# Mutating a nanobody against a Strongyloidoidea EF-hand protein

The target is an EF-hand domain and EF-hand domain pair-containing protein from Strongyloidoidea.

Target sequence: MSSKDELRKLYDTNDSDKNGSLNLNEATKAITNVKENLKNPDNFENDFKKLAPNGEISFEDFCKLFKGF

Starting nanobody, numbered sequentially along the chain: QVQLVESGGGLVQAGGSLRLSCAASGFTISNRYGYWYRQAPGKEREWVAAIYPDGSGPRYADSVKGRFTISRDNAKNTVYLQMNSLKPEDTAVYYCNVLEVVGGRIIEEYWGQGTQVTVSA

Folding the sequences together gives this model.
């Protein structure tokens, strides 16, 4: 399970356009090596879209994709 | 001998300001992300601010937005945290953290020892 500190670093280091949020492509890249920590890895894209209807996910909502958050 | 050392903490009245410095020696921080964290007694450590290696993209926890400013001076091998409009709830040990990422993986990470910030009512 990832800590919130680890999620913050994962989120920030995958924000390639530096706009302070992640689009679906960036978020998909971010979770590549931590899929086992997701609540529902097979449904990741749908879960992302529910939390980020405008296509950009906040850090707080990004954390909700993970077990224990 | 590799060190990351915070300084600038102290006792200040509410509404006051402090400037924290985080100086690296024995390694270069210019290719590393800069972070500030804090930990109050009896609480989990929480993220405060982050800055990209080139000094762009400063980001803040909601609790400090508009009051704190993270910056860096790569020529001085130092990360800063300017803290304005301090509140008693900002009382904590403040930790500097720098990390290098290659290919989406954290490959190297350093933490400082912490500097105490105490804000009296």
């Amino acid at each position: 399970m990832s800590s919130k500190d680890e999620l913050r670093k994962l989120y920030d280091t995958n924000d390639s356009d530096k706009n302070g949020s992640l689009n679906l492509n960036e978020a998909t890249k971010a979770i590549t090596n931590v899929k086992e920590n997701l609540k529902n890895p097979d449904n990741f894209e749908n879960d992302f879209k529910k939390l980020a209807p405008n296509g950009e996910i906040s850090f707080e909502d990004f954390c909700k994709l993970f077990k224990g958050f | 001998q590799v060190q990351l050392v915070e300084s600038g903490g102290g006792l200040v009245q509410a509404g006051g300001s402090l400037r924290l410095s985080c100086a690296a020696s024995g390694f270069t921080i210019s290719n590393r992300y800069g972070y500030w964290y804090r930990q109050a007694p009896g609480k989990e450590r929480e993220w405060v601010a982050a800055i990209y290696p080139d000094g762009s993209g400063p980001r803040y926890a909601d609790s400090v937005k508009g009051r704190f400013t993270i910056s860096r001076d790569n020529a001085k091998n130092t990360v800063y945290l300017q803290m304005n409009s301090l509140k008693p709830e900002d009382t904590a040990v403040y930790y500097c953290n720098v990390l290098e990422v290659v290919g989406g993986r954290i490959i190297e990470e350093y933490w400082g020892q912490g500097t105490q910030v105490t804000v009296s009512a």

All structures and binding effects described here are computed, not measured.

## Ile107→Val

Q: The starting nanobody has no reliable modelled pose, so its CDR3 residue Ile107 has no known contacts. What does shortening it to valine do?

A: Predicted binding is about the same. The mutant also lacks a dependable pose, and the starting design remains the current lead.

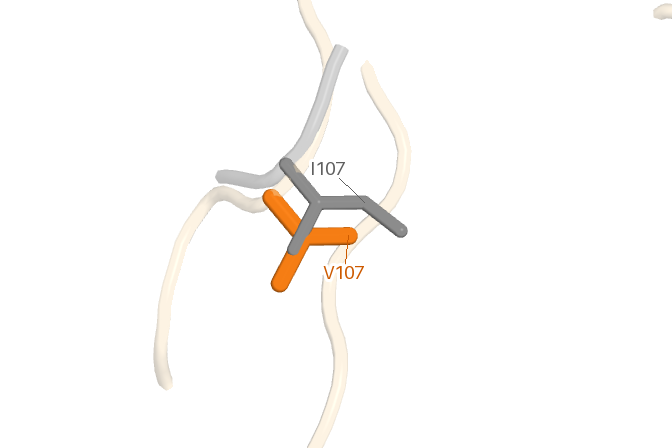
Ile107→Val, with no target residue near enough to draw; close-ups show old side chains in gray, new ones in orange and target residues in blue. In every panel, a dashed line is a polar contact in that particular model; a bond that most other predictions lack is treated as absent in the text.

## Gly104→Glu and Ile106→Gln

Q: Neither CDR3 residue has defined contacts yet. What happens when both become polar?

A: Predicted binding is stronger, and this mutant becomes the current lead. A pose emerges, but neither new residue touches the target consistently, so their contacts do not explain the gain.

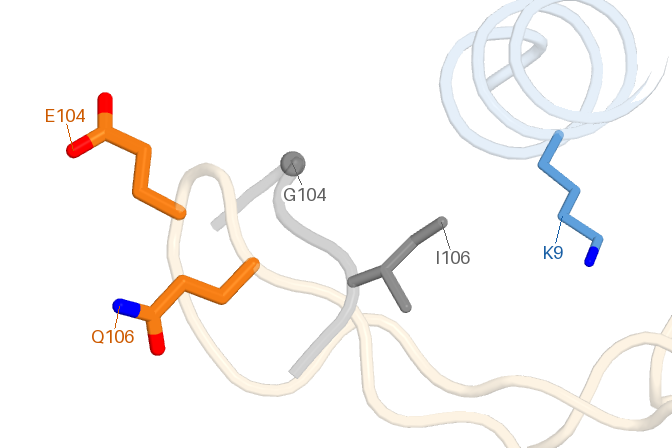
Gly104→Glu and Ile106→Gln, with target Lys9.

## Tyr33→Met

Q: Tyr33 in CDR1 rests against target Asp12 and Thr13. How does flexible methionine compare?

A: Expected affinity is essentially unchanged, so the mutation is dropped. Met33 only grazes Asp12. Binder Tyr52 shifts its hydrogen bonding to the target backbone and binder Arg59 gains a salt bridge with target Asp15, perhaps offsetting the lost packing.

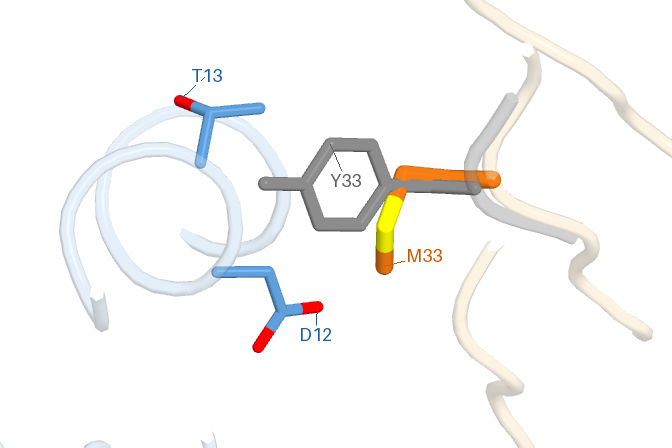
Tyr33→Met, with target Asp12 and Thr13.

## Tyr52→Met

Q: Tyr52 in CDR2 hydrogen-bonds to target Asp15 and lies against Lys18. Can methionine take its place?

A: Predicted binding is far weaker, and Tyr52 stays. No reliable pose remains, plausibly because methionine offers neither a hydroxyl nor a flat ring.

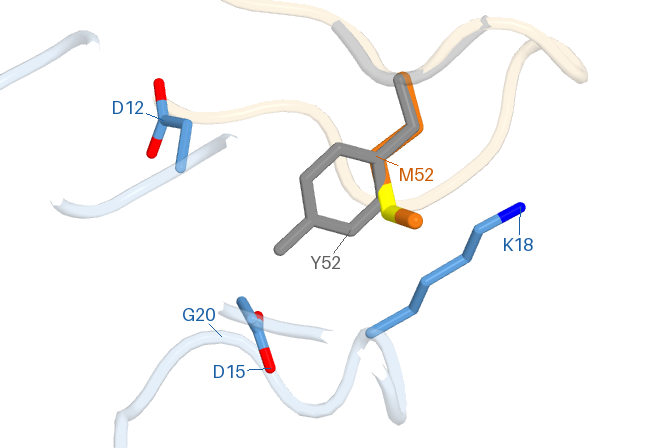
Tyr52→Met laid onto the earlier pose, with target Asp12, Asp15, Lys18 and Gly20.

## Arg59→Lys, Gly103→Ser and Gln106→Ile

Q: Arg59 in CDR2 forms a salt bridge with target Asp12 but sits near the like-charged Arg8. CDR3's Gly103 and Gln106 have no consistent contacts. What comes of changing all three?

A: The combination is expected to enhance affinity and becomes the current lead. Lys59 bridges target Asp12 and Asp15, Ser103 makes a backbone hydrogen bond with Asn33, and the restored Ile106 packs against Glu6 and Lys9. Better charge pairing and nonpolar packing may both help, but no single mutation can be credited.

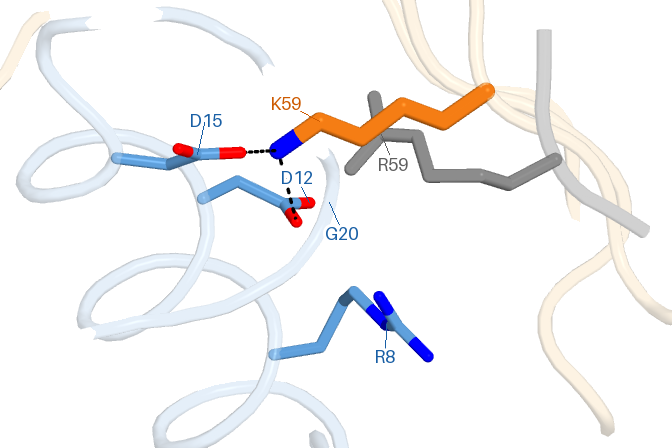
Arg59→Lys, with target Arg8, Asp12, Asp15 and Gly20.

## Arg32→Lys

Q: Arg32 in CDR1 makes no lasting contact with the target. Does swapping one positive side chain for another matter?

A: Predicted binding is stronger, and Lys32 joins the current lead. It has no regular partner either, so contacts leave this result unexplained.

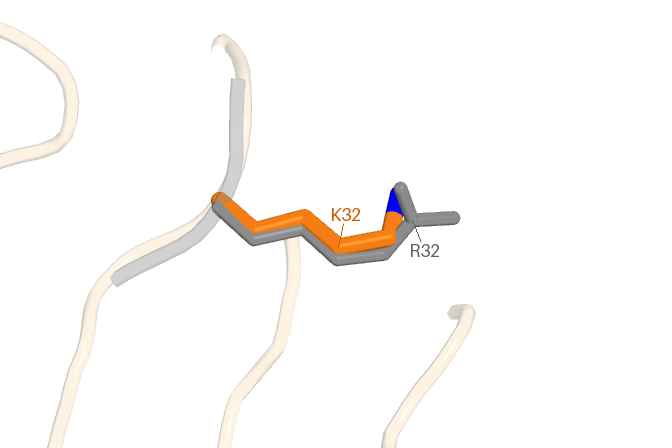
Arg32→Lys, with no target residue near enough to draw.

## Asn97→Gln and Arg105→Ser

Q: In CDR3, Asn97 hydrogen-bonds to target Lys9 and Arg105 leans on Asn33. What if the first grows and the second shrinks?

A: The pair is expected to reduce affinity sharply and is discarded. The pose becomes uncertain. A longer amide may miss Lys9, or serine may fall short of Asn33.

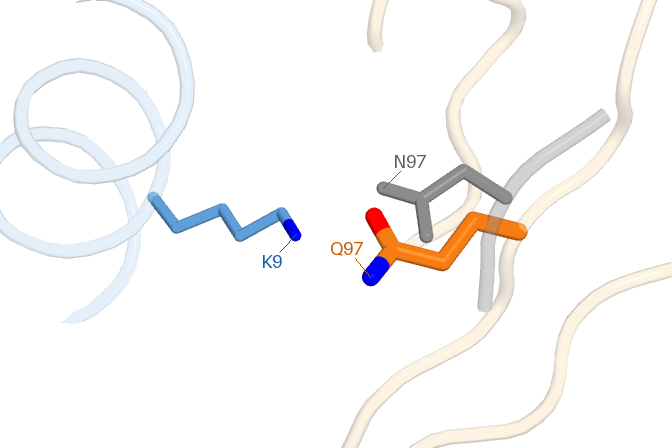
Asn97→Gln, with target Lys9.

## Tyr33→Met in the current lead

Q: Binder Tyr33 now packs only against target Thr13. What does methionine do in this setting?

A: Predicted binding is far stronger, making this the current lead. Met33 keeps the Thr13 contact. Binder Tyr52 gives up its bond to the Asp15 backbone but settles against Asp12, while binder Lys59 gains packing against Lys18. The slimmer side chain may let these neighbors fit more closely. Since the same mutation was neutral earlier, its value seems to depend on the surrounding residues.

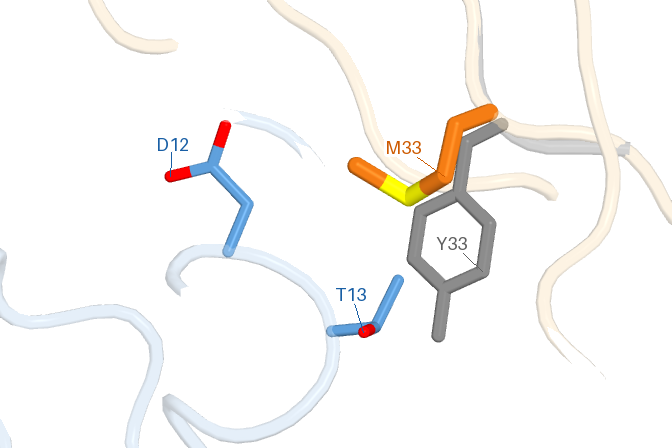
Tyr33→Met, with target Asp12 and Thr13.

## Gly57→Trp and Glu104→Tyr

Q: Gly57 in CDR2 just brushes target Lys18. Binder Glu104 now hydrogen-bonds to Asn14, packs against Lys29 and Thr32, and makes a backbone hydrogen bond with Asn33. How do aromatic replacements fare?

A: Predicted binding is much weaker, and neither is kept. Trp57 contacts target Asp15 and Lys18, but binder Asp54 loses its salt bridge with Lys18. Tyr104 still packs, yet lacks the bond to Asn14. Added bulk apparently fails to repay the lost polar contacts.

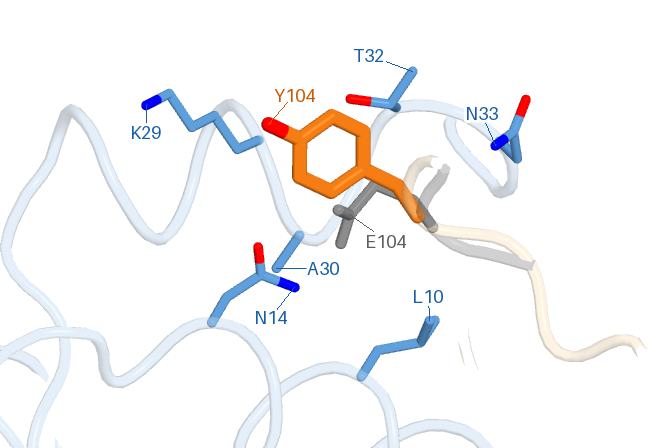
Glu104→Tyr, with target Leu10, Asn14, Lys29, Ala30, Thr32 and Asn33.

## Ile106→Trp

Q: Binder Ile106 packs against target Glu6 and Lys9. What does a larger hydrophobic residue do here?

A: It is expected to reduce affinity greatly, so Ile106 stays. Trp106 contacts Lys9 and Leu10 instead, while binder Tyr37, Tyr52 and Lys59 all lose packing. The large ring may nudge the whole nanobody out of place.

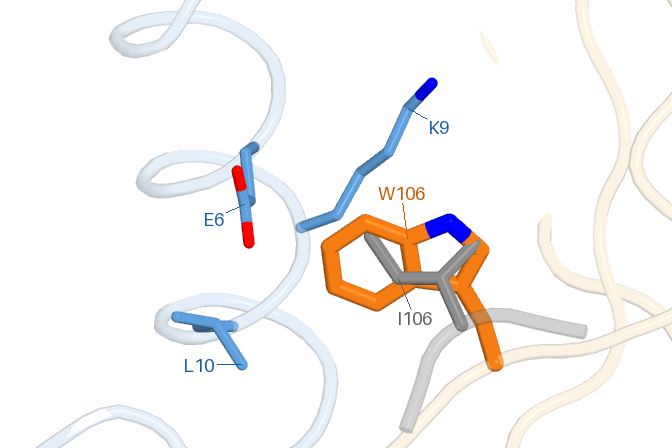
Ile106→Trp, with target Glu6, Lys9 and Leu10.

## Glu108→Tyr

Q: Glu108 in CDR3 has no persistent target contact. Does tyrosine change anything?

A: Predicted binding holds about level, and the current lead stands. Tyr108 finds no steady partner either, suggesting that this position contributes little to the interface.

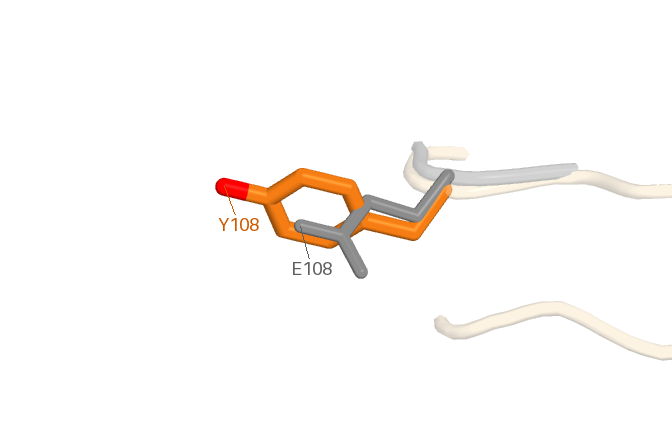
Glu108→Tyr, with no target residue near enough to draw.

## Asn97→His and Val101→Pro

Q: Binder Asn97 bonds to target Lys9, and Val101 in CDR3 rests on Thr13. What follows when both become ring-bearing residues?

A: Far weaker binding is predicted, and the mutant is set aside. It has no dependable pose. Histidine may disrupt the Lys9 bond, or proline may distort the loop.

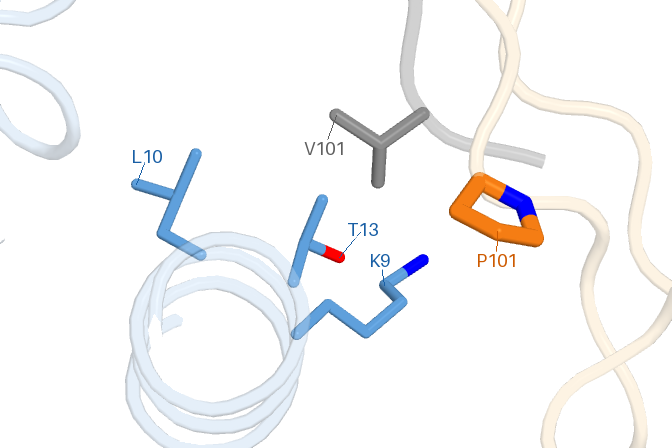
Val101→Pro, with target Lys9, Leu10 and Thr13.

## Lys59→Asn, Leu99→Trp and Glu104→Ser

Q: Binder Lys59 pairs with target Asp12 and Asp15, Leu99 in CDR3 packs against Lys9, and Glu104 contacts Asn14, Lys29, Thr32 and Asn33. What is their combined effect when mutated?

A: These mutations are expected to reduce affinity substantially and are dropped. Trp99 reaches Lys9 and Thr13, but Asn59 only skims Arg8 and Gly20, and Ser104 hardly meets Asn33. Losing the salt bridges and glutamate's reach probably hurts, though tryptophan could also crowd the interface.

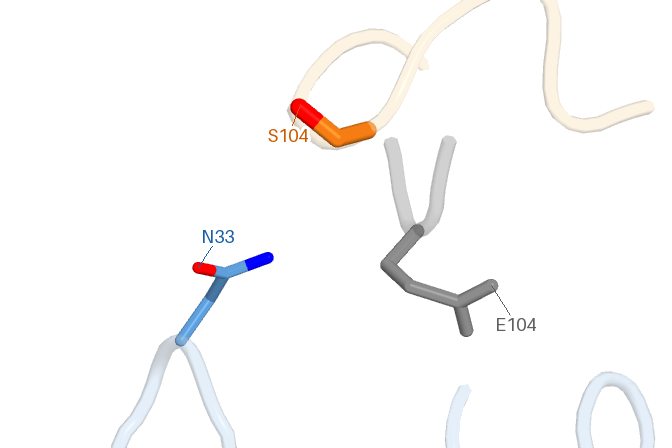
Glu104→Ser, with the old binder laid onto the new pose and target Asn33 drawn.

## Ala50→Phe

Q: Ala50 in CDR2 lightly touches target Asp12. What does phenylalanine do in that space?

A: Predicted binding is weaker, so Ala50 remains. Phe50 packs against Asp12, but binder Lys59 loses its salt bridges with Asp12 and Asp15. The nonpolar ring likely intrudes where those charges meet.

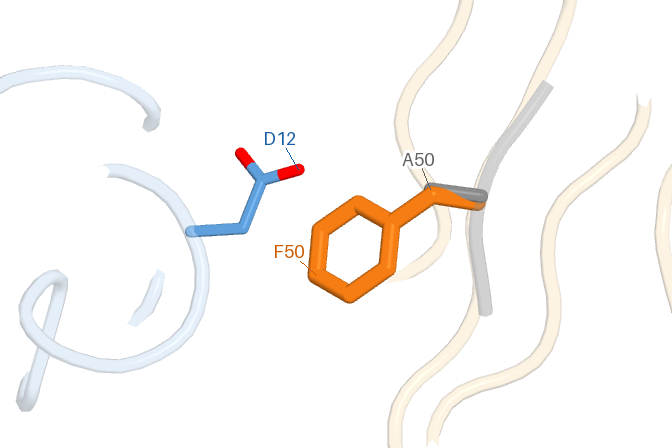
Ala50→Phe, with target Asp12.

## Gly57→Lys

Q: Binder Gly57 makes only glancing contact with target Lys18. How does a long, positive side chain fare?

A: The mutation is expected to reduce affinity and is not kept. Lys57 packs against Lys18, while binder Lys59 loses that contact. Crowding may be responsible, possibly alongside charge repulsion.

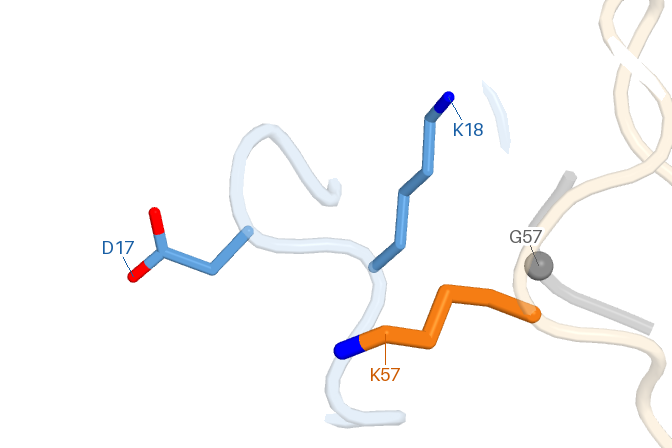
Gly57→Lys, with target Asp17 and Lys18.

## Ile106→Asp

Q: Binder Ile106 lies against target Glu6 and Lys9, which carry opposite charges. Does aspartate suit this spot?

A: Predicted binding is far weaker, and the current lead is unchanged. No convincing pose is found. Isoleucine probably covers the nonpolar stems of those side chains, which aspartate does poorly, and the new charge may repel Glu6.

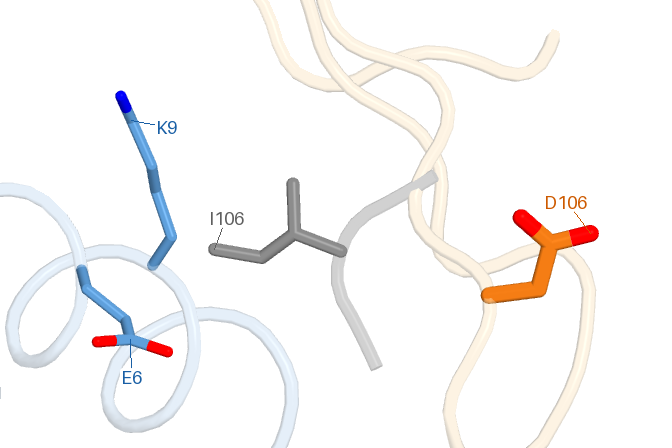
Ile106→Asp laid onto the earlier pose, with target Glu6 and Lys9.

## Gly57→Asn and Ser103→Asp

Q: Binder Gly57 grazes target Lys18, and Ser103 makes a backbone hydrogen bond with Asn33. What do these modest enlargements do?

A: Weaker binding is predicted, so both are dropped. Asp103 preserves the backbone bond. Asn57 packs against Lys18, but binder Asp54 and Lys59 lose their contacts with it. This fits crowding at position 57, although Asp103 may contribute.

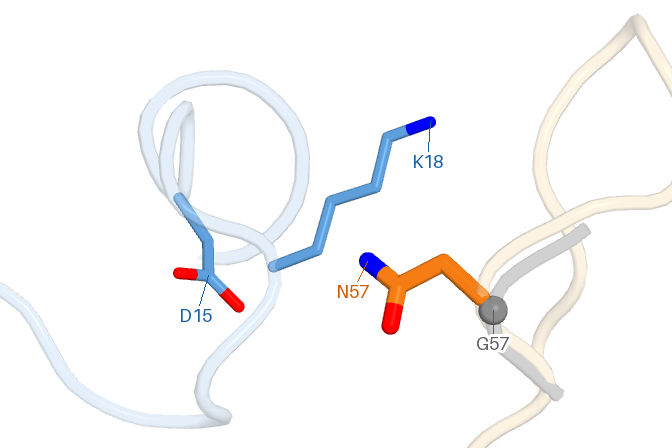
Gly57→Asn, with target Asp15 and Lys18.

## Tyr52→His

Q: Binder Tyr52 hydrogen-bonds to the backbone of target Asp12 and packs against Asp12 and Lys18. Can a smaller ring serve?

A: Histidine is expected to reduce affinity, and Tyr52 is retained. His52 keeps only the Lys18 packing, probably lacking the reach for Asp12. With the methionine result, this suggests that both ring and hydroxyl matter.

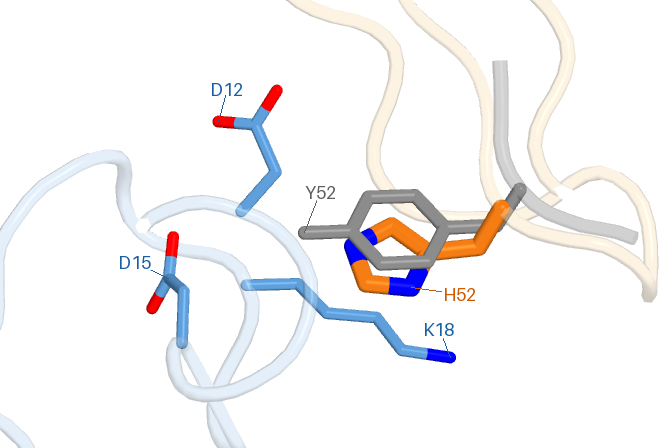
Tyr52→His, with target Asp12, Asp15 and Lys18.

## Tyr35→Lys and Ala50→Val

Q: Tyr35 in CDR1 packs against target Arg8 and Lys9 and hydrogen-bonds to Asp12, which binder Ala50 just touches. What happens when both change?

A: Predicted binding is much weaker, and neither mutation is carried forward. The pose is no longer reliable. Lysine may be repelled by Arg8 and Lys9, and valine may crowd Asp12, but their effects cannot be separated.

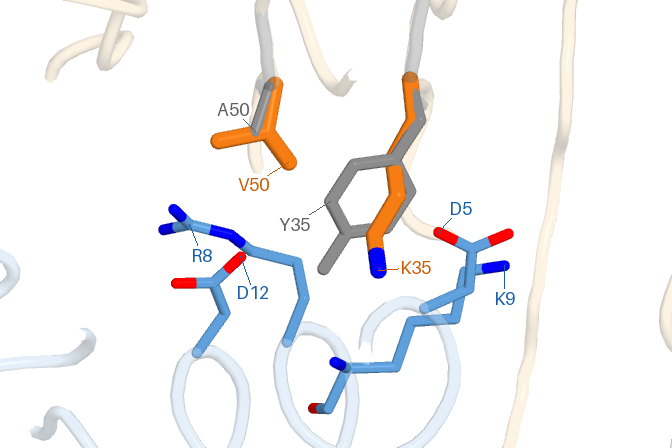
Tyr35→Lys and Ala50→Val laid onto the earlier pose, with target Asp5, Arg8, Lys9 and Asp12.

## The final design

The best design carries Arg32→Lys, Tyr33→Met, Arg59→Lys, Gly103→Ser and Gly104→Glu. Its predicted binding is far stronger than that of the start, and its interface is modelled with confidence.

Final sequence: QVQLVESGGGLVQAGGSLRLSCAASGFTISNKMGYWYRQAPGKEREWVAAIYPDGSGPKYADSVKGRFTISRDNAKNTVYLQMNSLKPEDTAVYYCNVLEVVSERIIEEYWGQGTQVTVSA

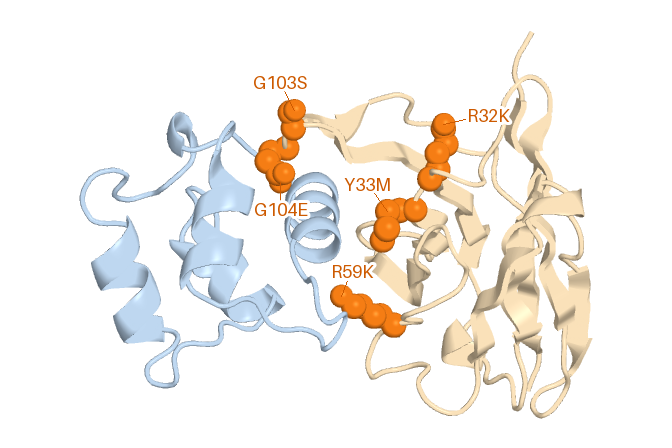
The whole final complex, with the target in pale blue, the binder in pale orange and side chains that differ from the start as orange spheres.

## What this target wants

The predictions favor a binder that matches the charges along the target's helix from Asp5 to Asn14 and the loop after it. Binder Arg45 pairs with target Asp5, Glu109 with Lys9, Lys59 with Asp12 and Asp15, and Asp54 with Lys18. Hydrogen bonds come from the tyrosines at binder positions 35 and 52 to Asp12, from Asn97 to Lys9, and from Ser56 to Lys18.

Packing favors medium-sized nonpolar side chains: binder Met33 and Val101 on target Thr13, and Leu99 and Ile106 on Lys9. The framework aromatics Tyr37 and Trp47 cover Asp5, Lys9 and Arg8. At the edge of the site, binder residues 103 to 105 hold target Asn33, with glutamate at 104 also reaching Asn14. Several of these roles rest on the modelled contacts alone, without a mutant that isolates them.

The predictions favor keeping binder positions 50 and 57 small, retaining Tyr52 and Asn97, and avoiding both great bulk and negative charge at 106. On this surface, a new contact tends not to pay when it displaces an existing salt bridge or hydrogen bond.